Substitutions at the interface of a minibinder against bovine CD5

The target is an SRCR domain of the T-cell surface glycoprotein CD5 from Bos taurus: MRLSGSGSRCQGRLEVSNGTEWYAVHSQSWGQLSLYQVAPRQFLKLCQELQCRDPLLLSSSRYFKEVQFQKLIICHGQLGSFSNCSLNRGRQVDSLALICL

The starting design is a 93-residue minibinder: SFFRLRFHYRQFVRKAAALLEVAREAQREQPGNAPSDEEFEEEVRRIARAEAEAIKDLLGSEEGVRALEDFMARGFVRLAKQGKSGEEIERLA

Computed backbone of the complex, before any changes:
């Protein structure tokens, strides 16, 4: 996984790889309303793997540099789980961003 | 309790300040594609709503949640429009 679209590895558009391509994560993943009441522990490992501090905020990717033809996935289940995802036809503006401290 | 209220207010400010700095960077790097002031203010309000919802039991009602949301979001936006940095706004909180 990675955070893209800024000068910092600690904040950006949330992207997941299948080994070949990178997919942005749709903002409706894991239920929209629950994302703003973030229990950040599900993203703690991601922030730590990026050598960042604790996760602070899930937000819209509108604030991060656009990438043409960005592919999206929508994920279900527990917040931050990528075990149940499918391809989605959304636009990049419909994707999530994560800000680590 | 007052400690829970203070905690969630400070969490709101931390999150909104981080978003402000990201938004300002986007405006500098991609001025034609940066989110509008209205889009930013809407996102700030969503952050405020989430923190107010976390203490809905203390606020007693949906109206209480909306009042706190509005108070926090409008206060933050006012300081941001004065040109204060996210760091400065955090120190004022």
């Amino acid at each position: 996984m990675r955070l893209s679209g800024s000068g910092s590895r600690c904040q950006g558009r949330l992207e997941v790889s299948n080994g070949t391509e990178w997919y942005a994560v749709h903002s409706q993943s894991w239920g929209q309303l629950s994302l703003y009441q973030v229990a950040p522990r599900q993203f703690l490992k991601l922030c730590q793997e990026l050598q960042c501090r604790d996760p602070l905020l899930l937000s819209s990717s509108r604030y991060f540099k656009e990438v043409q033809f960005q592919k999206l996935i929508i994920c279900h289940g527990q917040l931050g789980s990528f075990s149940n995802c499918s391809l989605n036809r959304g636009r990049q503006v419909d994707s999530l961003a994560l800000i680590c401290l | 309790s007052f400690f829970r209220l203070r905690f969630h207010y400070r969490q709101f400010v931390r999150k909104a300040a981080a978003l402000l700095e990201v938004a300002r960077e986007a405006q500098r790097e991609q001025p034609g594609n940066a989110p509008s002031d209205e889009e930013f203010e809407e996102e700030v309000r969503r952050i405020a709503r989430a923190e107010a919802e976390a203490i809905k039991d203390l606020l007693g009602s949906e109206e209480g949640v909306r009042a706190l949301e509005d108070f926090m979001a409008r206060g933050f936006v006012r300081l941001a429009k004065q040109g204060k940095s996210g760091e400065e706004i955090e120190r004022l909180a």

It sits on CD5 through its first two helices and the loop between them. Binder residues Leu19, Val22, Ala23 and Ala26 in helix 1, Pro35 in the loop, and Phe40 and Glu43 in helix 2 gather around Tyr63, in a target loop. The binder's Lys15, Leu19 and Ile47 cover a target strand at Leu56 and Leu57, while its Glu39 forms a salt bridge with target Arg62. Helix 2 also lies against target Tyr36 and Gln37.

Every structure here, and every gain, loss or tie, is a computational estimate, not a measurement. Substitutions are always in the binder, and each mutant is built on and compared with the baseline, the best design so far.

1. The mutant p.Val22Gln/p.Gln30Trp changes a helix 1 valine lying against target Tyr63 and Phe64, and a loop glutamine touching target Lys65. Predicted binding is much weaker. No reliable pose emerges, but a polar amide may be a poor substitute for valine beside two aromatic rings.

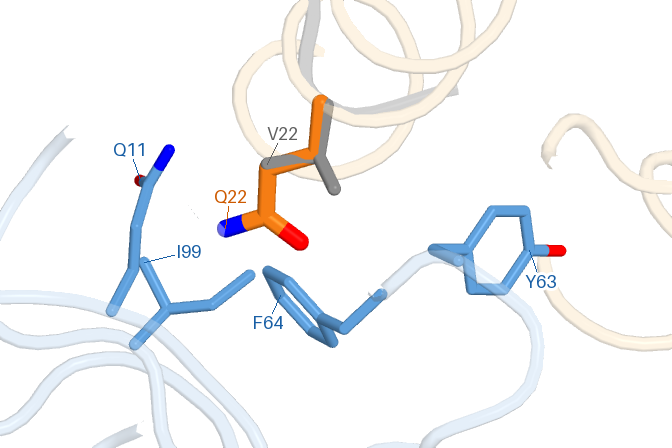
Binder p.Val22Gln on the baseline pose, with the old side chain gray, the new one orange, and target Gln11, Tyr63, Phe64 and Ile99 blue. The close-ups each come from a single predicted structure, whose polar contacts are dashed; the text follows the consensus of the predictions, so the two can differ.

2. Both substitutions in p.Leu19Lys/p.Val22Ile fall in helix 1, where the leucine contacts target Leu57 and Tyr63, and the valine target Tyr63 and Phe64. The mutant ranks worse. It docks differently, and neither new residue keeps a steady contact. Plausibly the charged lysine resists burial on this hydrophobic surface.

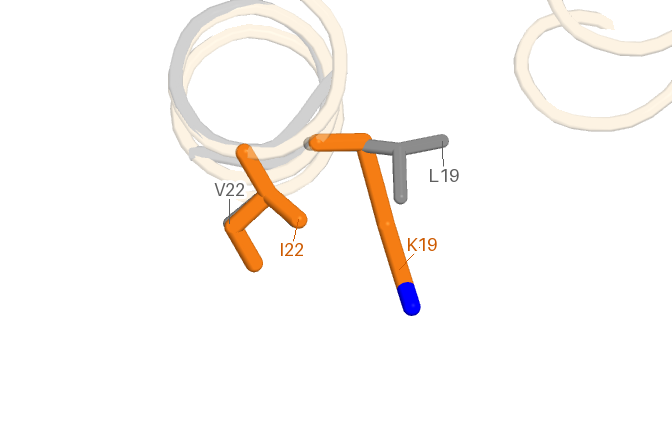
Binder p.Leu19Lys/p.Val22Ile, with the old binder laid onto the new pose and no target residue near enough to draw.

3. In p.Ala23Val/p.Glu43Lys, both original residues touch target Tyr63, and the glutamate also meets target Tyr36. Predicted affinity falls sharply. The binder cannot be placed with confidence. Valine might crowd the Tyr63 ring, or lysine might be repelled by nearby target Arg62.

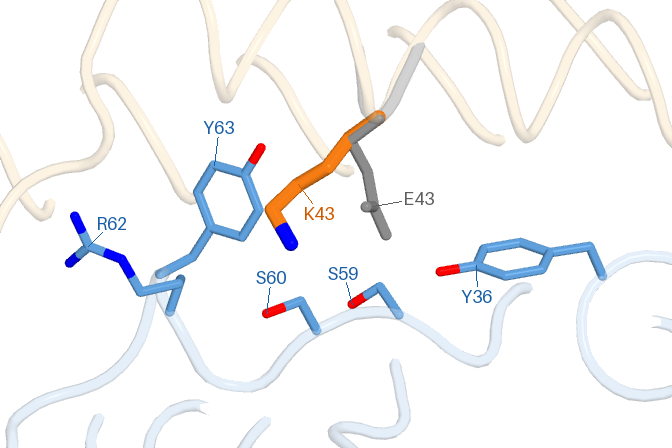
Binder p.Glu43Lys on the baseline pose, with target Tyr36, Arg62 and Tyr63.

4. With p.Gln30Met/p.Glu39Asn, the binder swaps the glutamine beside target Lys65 and the glutamate paired with target Arg62. Predicted binding is about the same, and the baseline stays. Met30 reaches target Phe64 as well as Lys65, while Asn39 only grazes target Arg62 and Tyr63. Either added packing offsets the lost salt bridge, or neither matters much.

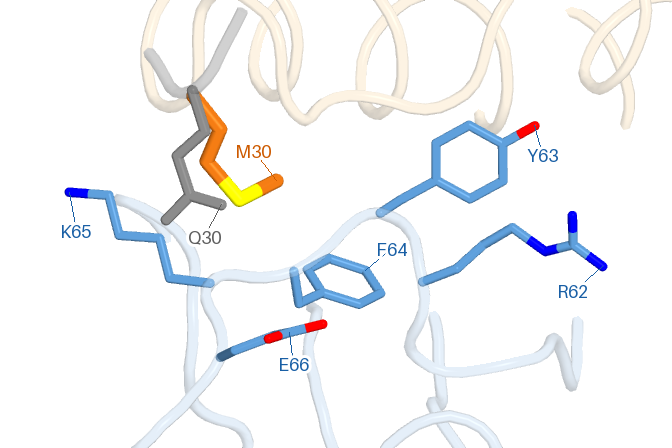
Binder p.Gln30Met beside target Phe64 and Lys65.

5. The pair p.Arg14Trp/p.Val22Asn replaces a helix 1 arginine that brushes target Leu56 and Leu101, and the valine on target Tyr63 and Phe64. It is expected to reduce affinity greatly, and gives no dependable pose. As in mutant 1, an amide at binder position 22 is a suspect, though the tryptophan could contribute.

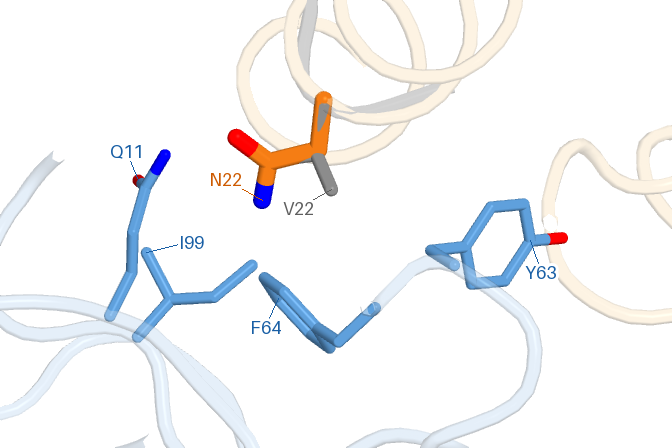
Binder p.Val22Asn on the baseline pose, with target Tyr63 and Phe64.

6. In p.Gln30Trp/p.Glu43Ala, the loop glutamine starts against target Lys65, and the helix 2 glutamate against target Tyr36 and Tyr63. Predicted binding is much stronger, and this becomes the baseline. Trp30 spreads across target Gly5, Phe64 and Lys65, while Ala43 keeps contact with target Tyr36. Elsewhere, binder Glu25 gains hydrogen bonds to target Ser6 and the Gly7 backbone, and binder Arg46 gains one to the backbone of target Leu35. The broad indole probably adds packing, while alanine may avoid burying a carboxylate. Since Trp30 also appeared in mutant 1, Gln22 looks the likelier problem there.

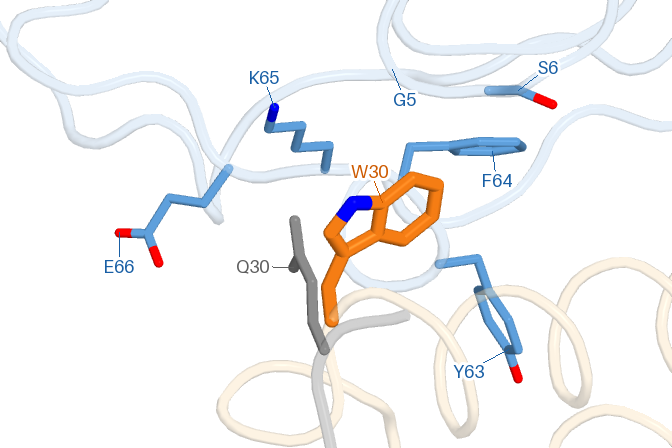
Binder p.Gln30Trp beside target Gly5, Phe64 and Lys65.

7. The mutant p.Trp30Asn/p.Ala52Leu alters the tryptophan on target Gly5, Phe64 and Lys65, plus a helix 2 alanine without steady target contact. Predicted affinity falls. Asn30 retains only target Lys65, suggesting that a short polar side chain cannot cover this patch.

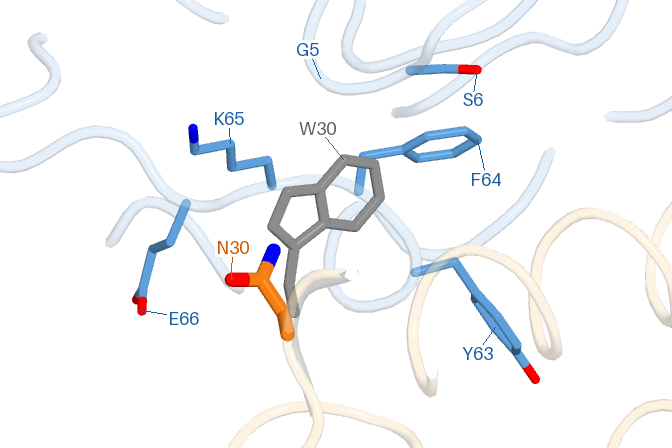
Binder p.Trp30Asn beside target Gly5, Phe64 and Lys65.

8. In helix 2, p.Glu39Thr/p.Ile47Val changes the partner of target Arg62 and an isoleucine resting on target Tyr36 and Leu57. The mutant ranks far worse, with no trustworthy pose. Losing the salt bridge while shortening a hydrophobic contact could explain this, but the effects cannot be separated.

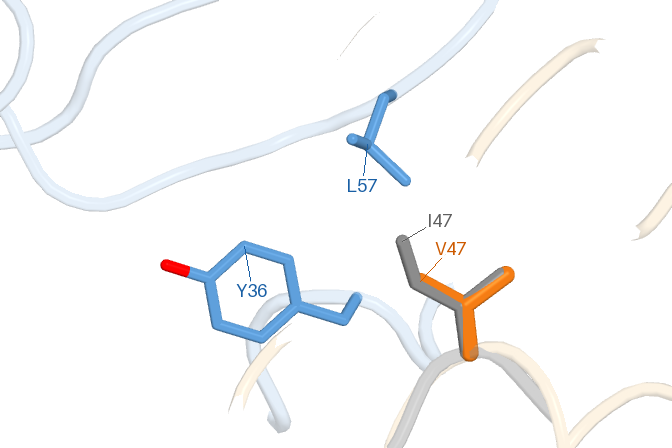
Binder p.Ile47Val on the baseline pose, with target Tyr36 and Leu57.

9. The substitutions p.Leu19Glu/p.Arg46Trp replace the leucine among target Tyr36, Leu57 and Tyr63, and a helix 2 arginine that lies on target Leu35 and Tyr36 and hydrogen-bonds to the former's backbone. They are predicted to impair binding severely. The pose is unresolved, but glutamate would put charge into a hydrophobic cluster, and tryptophan may forfeit the hydrogen bond.

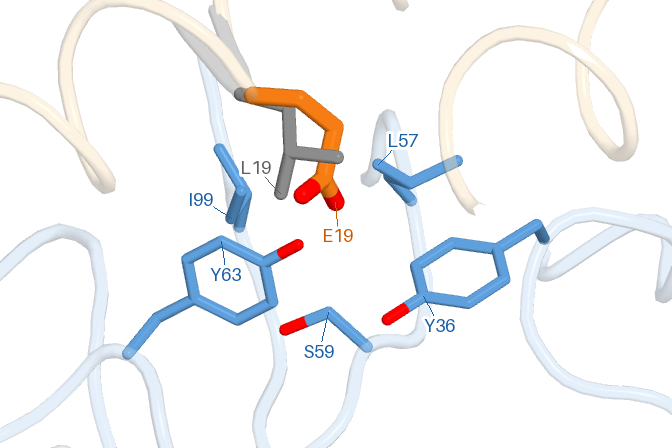
Binder p.Leu19Glu on the baseline pose, with target Tyr36, Leu57 and Tyr63.

10. In p.Lys15Ala/p.Glu25Asp, the helix 1 lysine lies along target Leu56 and Leu57, and the glutamate hydrogen-bonds to target Ser6 and Gly7. Predicted binding is weaker. Ala15 merely skims target Val38 and the two leucines, Asp25 has no steady contact, and binder Ala50 leaves target Gln37. Both replacements seem too short to do the same work.

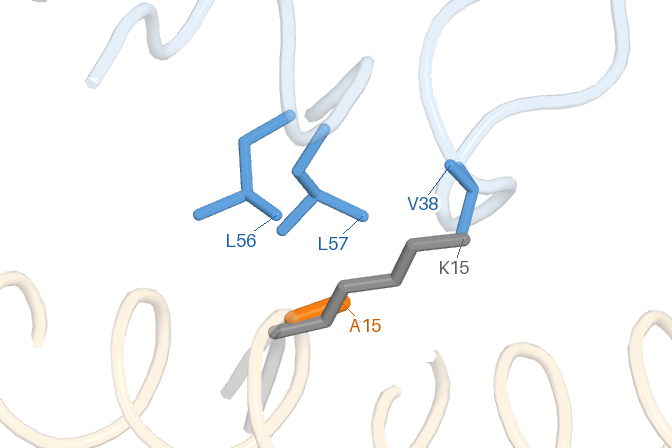
Binder p.Lys15Ala beside target Val38, Leu56 and Leu57.

11. The mutant p.Ala23Leu/p.Glu39Leu puts leucines in place of the alanine against target Tyr63 and the glutamate bridging to target Arg62. Predicted affinity falls steeply, and no convincing pose is found. Together with mutant 3, this hints at little room at binder position 23, although both mutants also remove an acid.

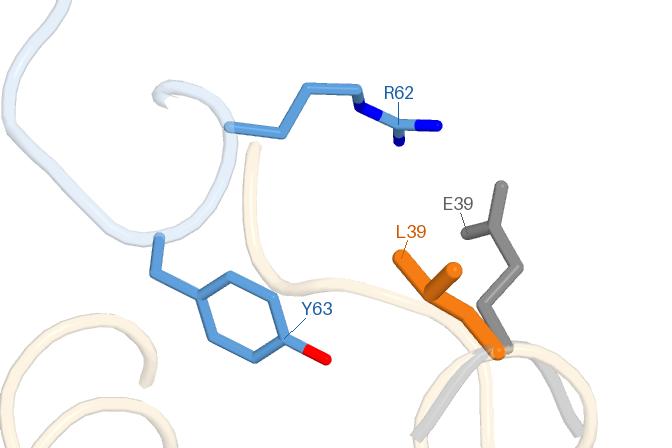
Binder p.Glu39Leu on the baseline pose, with target Arg62 and Tyr63.

12. With p.Leu19Glu/p.Ala34Tyr, the changes are to the leucine contacting target Tyr36, Leu57 and Tyr63, and a loop alanine just touching target Arg62. It ranks far worse and cannot be reliably placed. Glu19 is shared with mutant 9, which strengthens the suspicion that charge is unwelcome there.

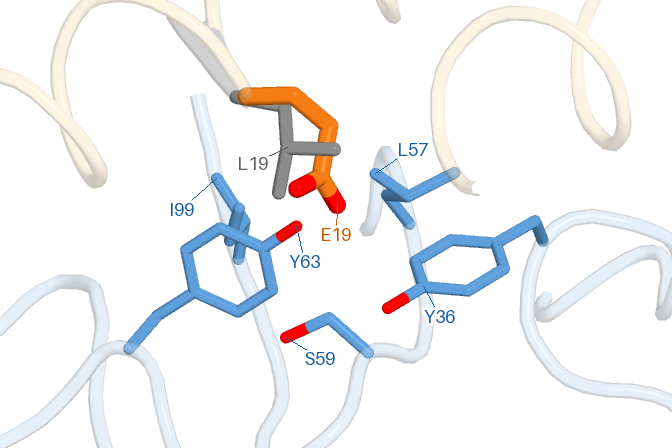
Binder p.Leu19Glu on the baseline pose, among target Tyr36, Leu57, Tyr63 and Ile99.

13. Two charges are reversed in p.Glu25Lys/p.Glu90Arg. The first glutamate hydrogen-bonds to target Ser6 and Gly7, and the second, in helix 4, has no steady target contact. Predicted affinity rises, and both substitutions join the baseline. Lys25 donates a hydrogen bond to the backbone of target Ser6, while Arg90 stays out of steady contact. Binder Arg14 gains a salt bridge to target Asp54, Lys15 reaches target Pro40, and the Arg46 backbone bonds to target Gln37, though Ile47 loses target Tyr36. A small reseating of the binder may explain the gain, but neither substitution is tested alone.

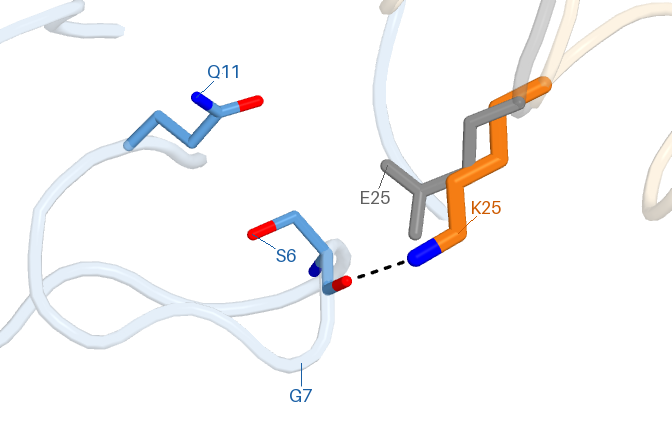
Binder p.Glu25Lys beside target Ser6, Gly7 and Gln11.

14. The pair p.Leu19Asn/p.Ala43Trp changes two residues touching target Tyr36, with the leucine also meeting target Leu57 and Tyr63. Predicted binding is far weaker, and the pose is uncertain. Asparagine probably sacrifices hydrophobic packing, and tryptophan may not fit where alanine does.

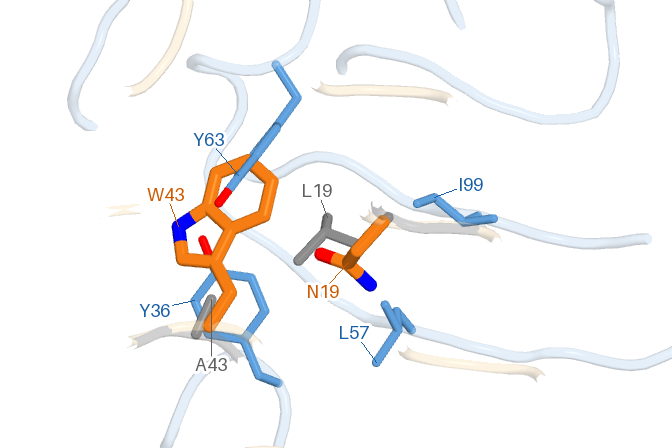
Binder p.Leu19Asn/p.Ala43Trp on the baseline pose, with target Tyr36, Leu57 and Tyr63.

15. In p.Ala18Gly/p.Ala34Ser, the helix 1 alanine lightly touches target Leu56 and Ile99, and the loop alanine brushes target Arg62. The change is expected to reduce affinity substantially, and no reliable pose results. Such slight contacts do not explain the loss, although glycine might destabilize the helix.

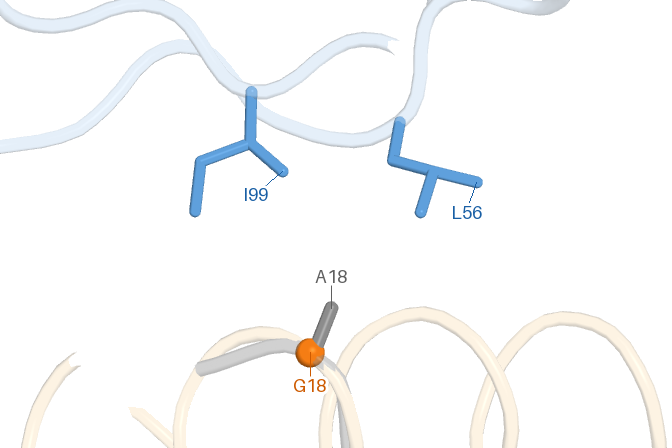
Binder p.Ala18Gly on the baseline pose, with target Leu56 and Ile99.

16. The mutant p.Phe2Tyr/p.Lys25Glu changes a helix 1 phenylalanine without steady target contact and the lysine bonded to the backbone of target Ser6. It ranks worse. Glu25 only grazes target Ser6, Gly7 and Gln11. The binder gains packing at target Glu66 and Tyr36, but loses its salt bridge to Asp54, its contact with Pro40 and a hydrogen bond to Gln37. With Arg90 still present, this points to Lys25 as the useful half of mutant 13, provided Tyr2 is neutral.

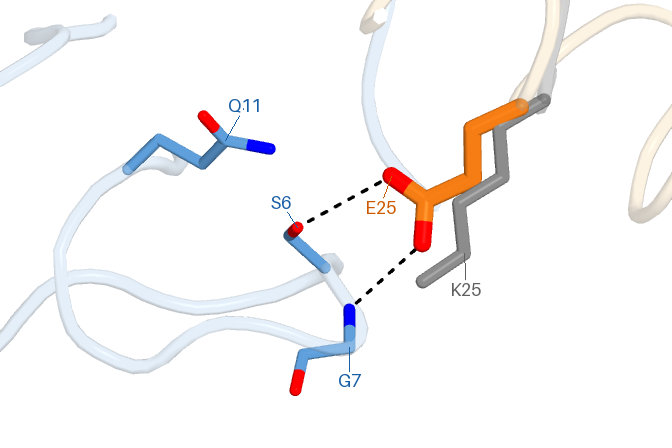
Binder p.Lys25Glu beside target Ser6, Gly7 and Gln11.

17. With p.Arg14Trp/p.Ile47Tyr, aromatics replace the arginine paired with target Asp54 and the isoleucine on target Leu57. Predicted affinity falls a long way. Trp14 has no steady contact. Tyr47 touches target Tyr36, Gln37 and Leu57, but binder Leu19 loses target Tyr36 and Leu57, and Lys15 loses target Pro40. Beyond the missing salt bridge, the larger ring may prop helix 1 away from the target.

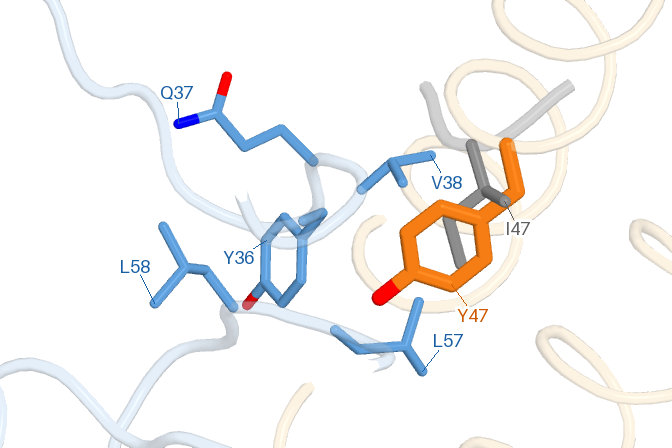
Binder p.Ile47Tyr beside target Tyr36, Gln37 and Leu57.

18. The substitutions p.Trp30Asn/p.Ala43Glu replace the tryptophan on target Phe64 and Lys65 and the alanine on target Tyr36. They are predicted to impair binding greatly. Asn30 scarcely reaches target Lys65. Glu43 hydrogen-bonds to target Tyr36 and lies against it and Tyr63, yet binder Lys15, Leu19 and Pro35 lose target Pro40, Tyr36 and Arg62, respectively. The new bond, even with binder Ile47 and Ala50 now touching target Tyr36, apparently cannot repay the lost packing.

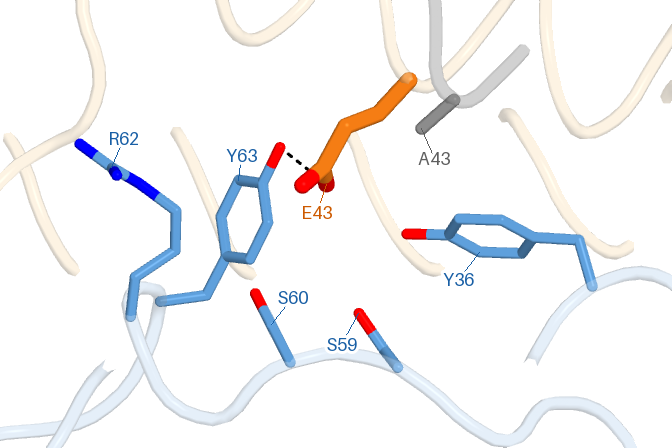
Binder p.Ala43Glu beside target Tyr36, Arg62 and Tyr63.

19. In p.Val22Ser/p.Ala50Thr, hydroxyl-bearing residues replace the valine against target Tyr63 and Phe64 and the helix 2 alanine against target Gln37. Predicted binding is much weaker, with no dependable pose. This fits a need for a nonpolar residue at binder position 22, though threonine could also crowd its neighbors.

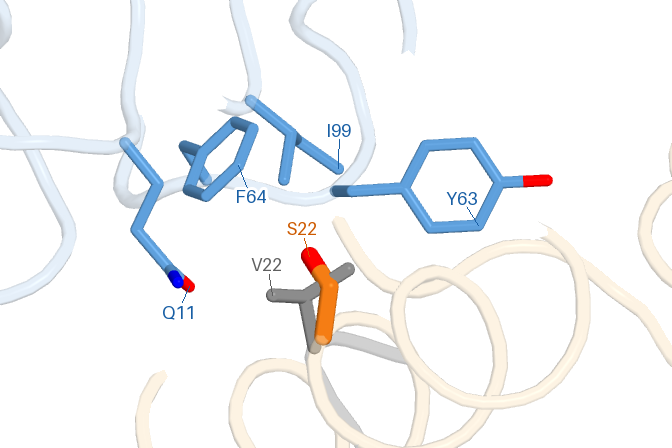
Binder p.Val22Ser on the baseline pose, with target Tyr63 and Phe64.

The best design is mutant 13, which carries p.Glu25Lys/p.Gln30Trp/p.Glu43Ala/p.Glu90Arg and ranks far better than the start: SFFRLRFHYRQFVRKAAALLEVARKAQREWPGNAPSDEEFEEAVRRIARAEAEAIKDLLGSEEGVRALEDFMARGFVRLAKQGKSGEEIRRLA

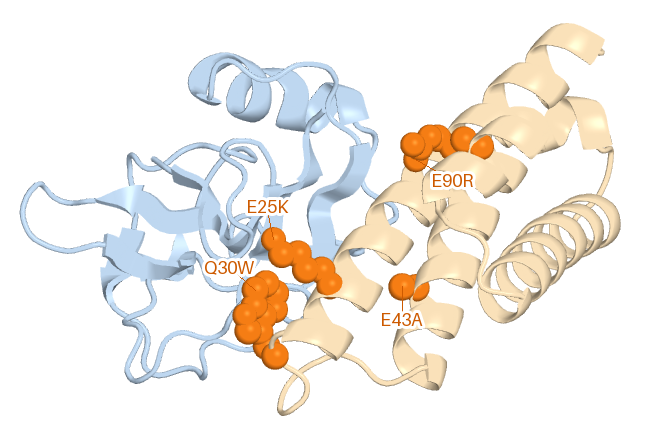
The whole final complex, with the target pale blue, the binder pale orange and side chains that differ from the start as orange spheres.

On this face of CD5, the predictions favor a close-fitting nonpolar surface over target Tyr36, Leu57, Tyr63 and Phe64. In the binder, that means aliphatic Leu19, Val22 and Ile47, small alanines at 23 and 43, and a broad tryptophan at 30 to cover target Phe64 and Lys65. Around that center they favor long, charged side chains: Arg14 for target Asp54, Lys15 along target Pro40, Leu56 and Leu57, Lys25 for the backbone of target Ser6, and Arg46 for target Leu35 and Gln37. Binder Glu39 pairs with target Arg62, though one mutant loses that bridge at no net predicted cost.

The predictions argue against polar or charged residues at binder positions 19 and 22, extra bulk at 23, 43 and 47, short side chains at 15, 25 and 30, and glycine at 18. Because the substitutions come in pairs, these preferences are inferences, best supported at 19, 22 and 30, where several mutants agree.